User: The target is a Fido domain-containing protein.

Target sequence: MKREIAHLTVAAVEAIHDEVLAAHGGAPSLRDRGMLESAVLAPQATMLGEPMIKDPVEIAAAYLHYICLNHPFIDGNKRAALGACLVFLDLNGLLADESVTTKAADAWERFVLDVAAGKIDRIECAKRLGKLLGPKKRR

Starting minibinder: SIYDILAVFLLVAAVQFLRRLNGRVSKEDFVERVFEKFEKYVRELLGRPSEEQERFLRKFRERLSSFYDFYFEYLA

All structures and binding effects discussed here are computed predictions, not measurements. What does the binder change V15→L do in the first round?

Expert: V15→L is predicted to be neutral. Like valine, leucine at this helix 1 position only grazes target V87 and D90. The starting design remains the template, the best so far, on which changes are made.

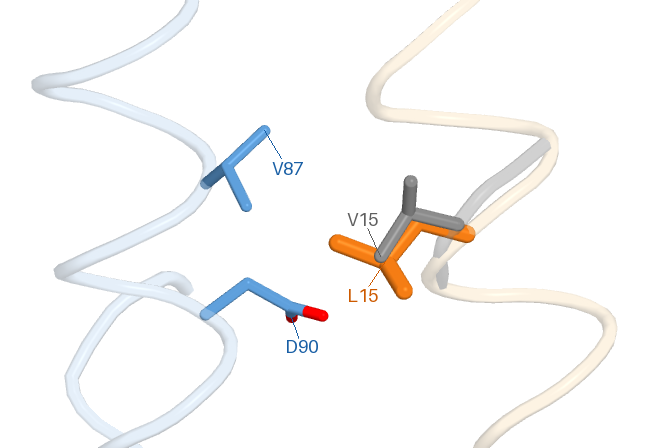
V15→L beside target V87 and D90, with the old side chain gray, the new one orange and target residues blue. Each close-up shows one of several predicted models, with close polar atoms joined by dashes; a bond that most other predictions lack is treated as absent in the text.

User: What about R63→N, in helix 3?

Expert: Predicted affinity is about the same. Arginine forms a salt bridge with target E19, whereas asparagine hydrogen-bonds to the backbone of target A22, a residue both touch. One polar link may offset the other, and the template stands.

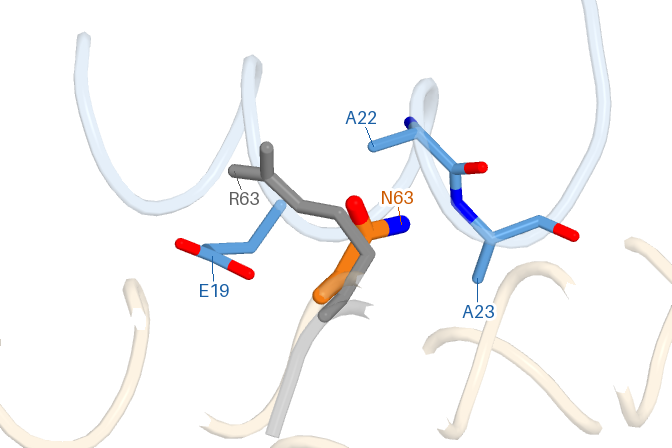
R63→N with target E19, A22 and A23.

User: And A13→M/R63→N together?

Expert: The pair is predicted to be beneficial and becomes the template. In helix 1, A13 has no lasting contact, but the longer methionine reaches target E98. N63 again bonds to the target's A22 backbone. Since R63→N alone is neutral, methionine probably supplies the gain, at least in this pairing.

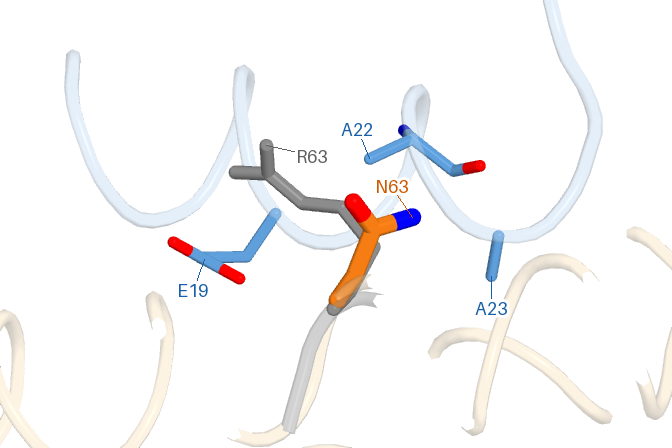
R63→N, from the paired change, with target E19, A22 and A23.

User: How does L11→H/L75→A fare?

Expert: It is expected to be a much weaker binder. In helix 1, L11 lies against target I16 and V20; histidine keeps V20 but exchanges I16 for E19. In helix 3, alanine loses L75's hold on target V87 and L91. Both changes give up hydrophobic contact, a likely cost, though their shares cannot be separated.

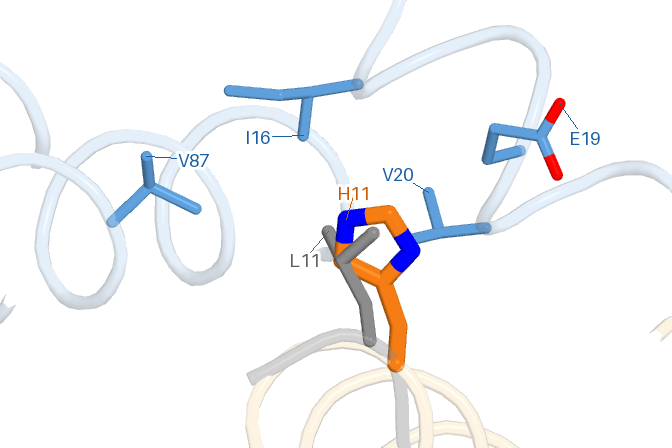
L11→H among target I16, E19, V20 and V87.

User: What happens with V15→W?

Expert: Predicted affinity is far lower. Tryptophan makes more contact than valine, meeting target V87, D90 and L91 and hydrogen-bonding to D90. However, binder Q16 shifts its bond from the backbone of target L95 to that of A96, and binder F70 leaves target I16. The bulky ring may fit only by displacing other parts of the interface.

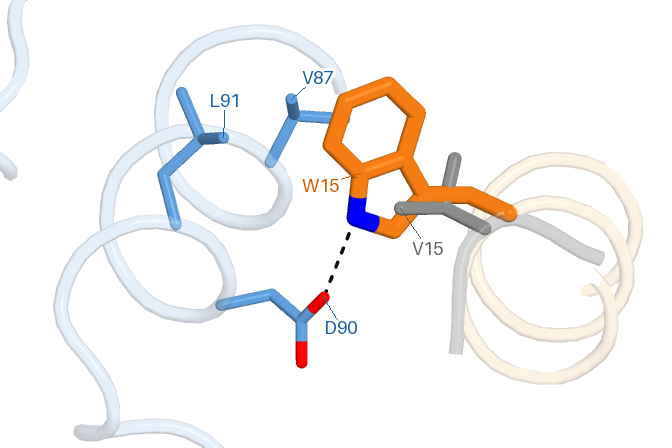
V15→W with target V87, D90 and L91.

User: And I2→H/V15→Y?

Expert: This combination is predicted to be deleterious. Either residue at position 2 merely brushes target E109. Tyrosine presses against target V87 and D90, while binder F70 and Y74 lose contacts along target A12, A15 and I16. The resemblance to tryptophan suggests crowding at position 15, although this round does not isolate it.

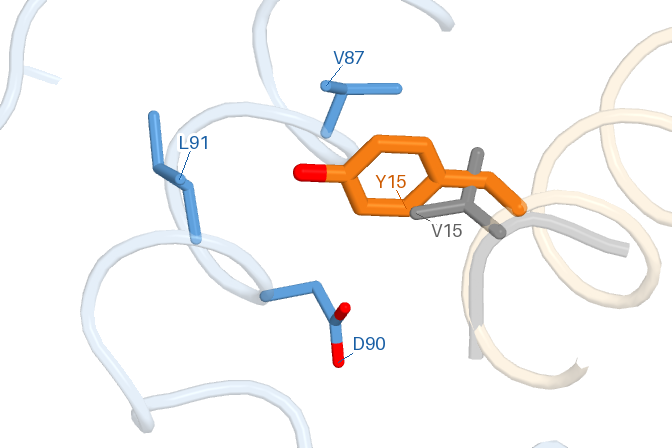
V15→Y with target V87, D90 and L91.

User: What does F9→L/R24→K do?

Expert: Expected binding is essentially unchanged, so the template stays. In helix 1, F9 touches target L86, T101, T102, A105 and W108. Leucine retains only T101 and A105, which apparently suffices. Binder position 24 sits in a loop, where neither side chain engages the target steadily.

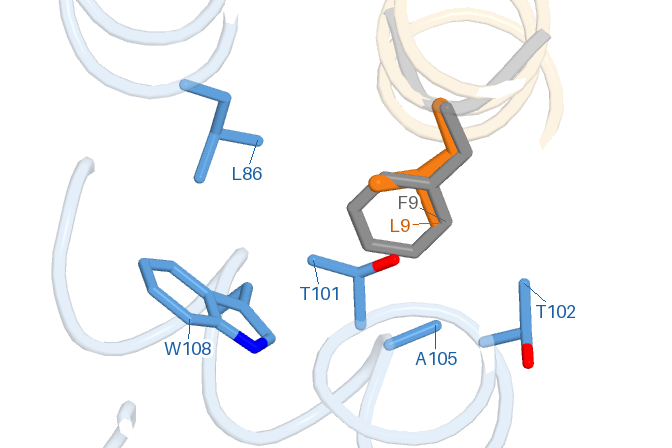
F9→L with target L86, T101, T102, A105 and W108.

User: How about Y41→N/F67→R?

Expert: A far weaker binder is expected. In helix 2, Y41 rests on target T102, a contact the shorter asparagine loses. In helix 3, F67 lies against target E19, while arginine only skims D18 and E19, forming no salt bridge despite its opposite charge. Lost packing at either site could be responsible.

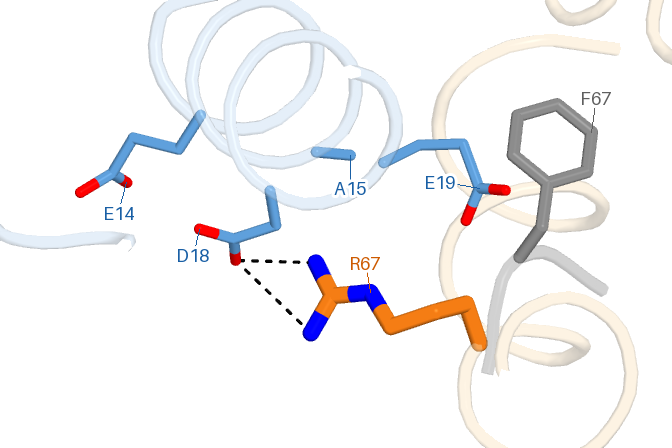
F67→R near target E14, A15, D18 and E19, with the old binder overlaid on the new pose.

User: What is the effect of F9→S?

Expert: It is predicted to be strongly deleterious. Serine hydrogen-bonds to target T101 but gives up the ring's other contacts, including target A105, which leucine keeps. Binder F70 also loses target I16 and E19. Serine is probably too short to fill this site.

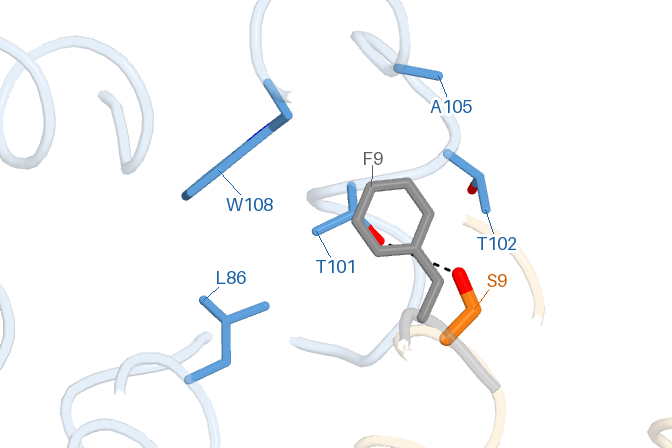
F9→S with target L86, T101, T102, A105 and W108.

User: And V8→I, in helix 1?

Expert: Predicted affinity is lower. Both side chains sit against target R79 and L82, so the contacts do not explain the drop. There may be little room for the extra carbon.

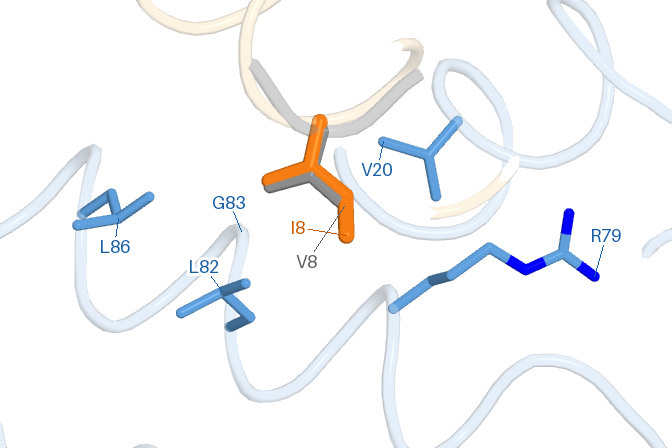
V8→I among target V20, R79, L82, G83 and L86.

User: What comes of F67→I?

Expert: This variant is expected to be a stronger binder and is the new template. Isoleucine preserves the contact with target E19, while binder L11 now touches that residue and binder N63 bonds to its backbone. A smaller hydrophobic side chain may let its neighbours settle around the glutamate.

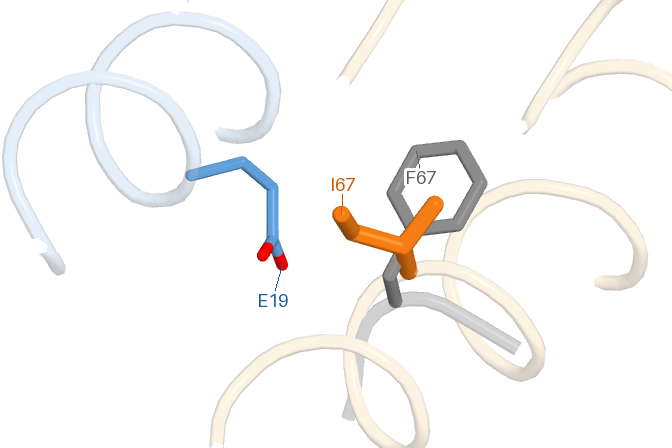
F67→I beside target E19.

User: How does I2→K compare?

Expert: It is predicted to be neutral and is not kept. Near the start of helix 1, lysine replaces a glancing contact with target E109 by a salt bridge to target D106. Meanwhile binder K37 loses its bridge to target E98, and binder N63 its bond to the target's E19 backbone, perhaps cancelling any gain.

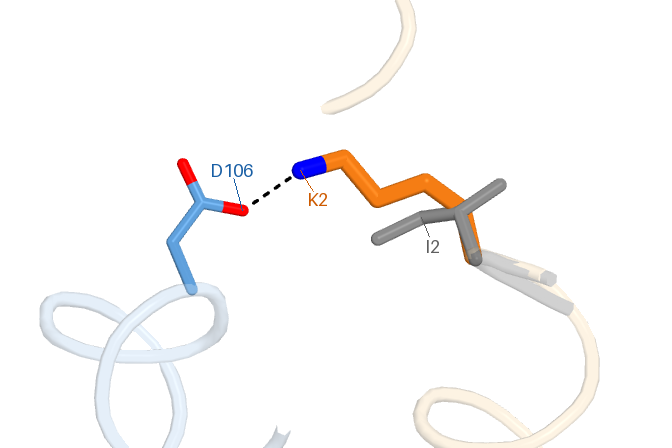
I2→K beside target D106.

User: And K59→N, in helix 3?

Expert: Predicted affinity hardly moves, leaving the template as it is. Both residues lean on target A23, a contact that seems not to need a charge. Binder E52 gains a hydrogen bond to target H24 without evident benefit.

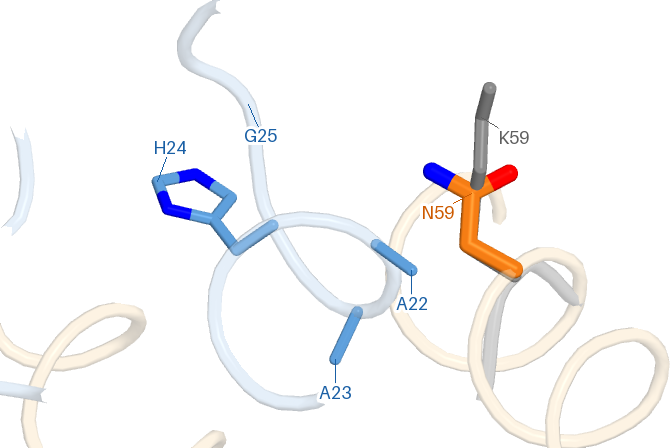
K59→N with target A22, A23, H24 and G25.

User: What about D4→E?

Expert: The change is predicted to be beneficial and joins the template. In helix 1, glutamate keeps aspartate's salt bridge to target R79 and also touches target H24. Its extra methylene plausibly lets it serve both partners. Elsewhere, binder L11 trades target E19 for V87, binder F60 gains target A23, and binder F9 loses target L86.

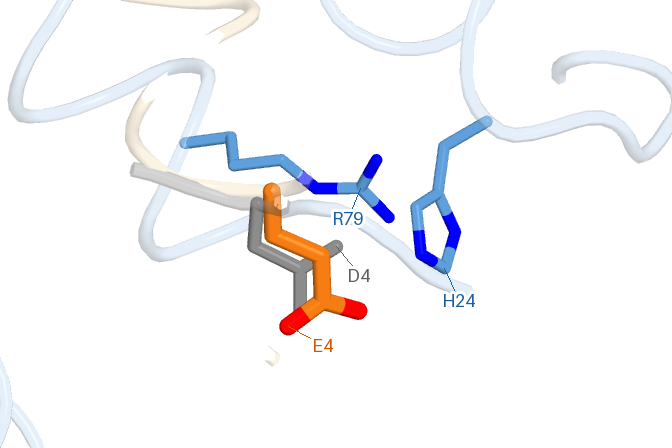
D4→E with target H24 and R79.

User: What does I5→V/S66→E give?

Expert: Its predicted affinity is much lower. In helix 1, I5 contacts target L82, W108 and E109; valine keeps E109 and picks up A105 but loses both large hydrophobic partners. In helix 3, S66 hydrogen-bonds to target E19, whereas glutamate puts a negative charge beside that acid. Lost packing, repulsion or both could account for the fall.

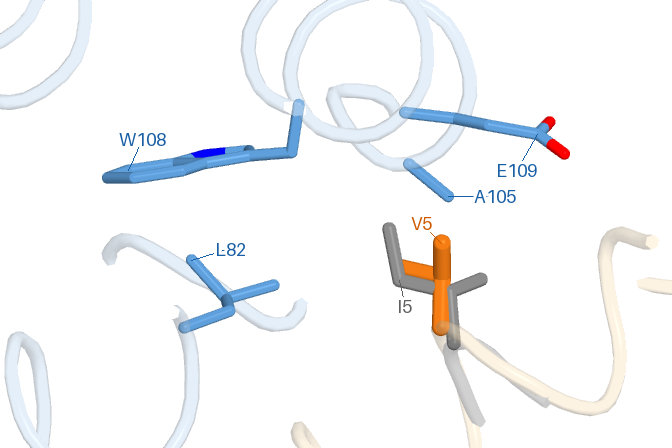
I5→V with target L82, A105, W108 and E109.

User: And F9→Q?

Expert: F9→Q is predicted to be neutral, and the template keeps phenylalanine. Of the ring's current target partners, T101, T102 and A105, glutamine retains only A105. With leucine and glutamine tolerated but serine not, reach seems to matter more here than aromatic or hydrophobic character.

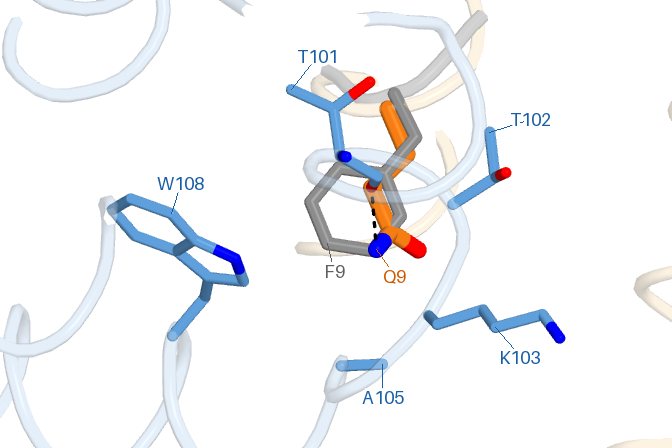
F9→Q with target T101, T102, K103, A105 and W108.

User: Which design is best overall?

Expert: The one carrying D4→E/A13→M/R63→N/F67→I, which is expected to be a far stronger binder than the start and has a confidently modelled interface.

Its sequence: SIYEILAVFLLVMAVQFLRRLNGRVSKEDFVERVFEKFEKYVRELLGRPSEEQERFLRKFRENLSSIYDFYFEYLA

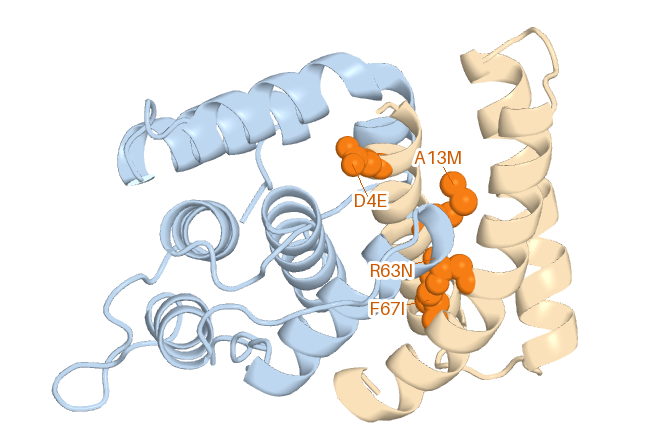
The whole complex, with the target pale blue, the binder pale orange and the side chains of D4→E/A13→M/R63→N/F67→I as orange spheres.

User: What does this target want from a binder?

Expert: The predictions favor a hydrophobic face on helix 1, with binder I5, V8, L11 and V12 covering target I16, V20, L82, L86, V87 and W108. Polar anchors flank it: glutamate at position 4 for target R79 and H24, and binder Q16 and R19 for target D90. Methionine suits position 13, valine is preferred to isoleucine at 8, and position 9 appears to need enough length to reach target A105.

From helix 2, binder Y41 holds target T102. On helix 3, binder F70, Y74 and L75 extend the hydrophobic cover, while isoleucine at 67 and serine at 66 suit the surroundings of target E19. Binder positions 2, 59 and 63 allow some variation.

The predictions argue against large aromatics at binder position 15 and a residue as small as serine at 9. Less certainly, because the evidence comes from paired changes, they also disfavor trimming I5, Y41 or L75, and placing histidine at 11, arginine at 67 or an acid at 66.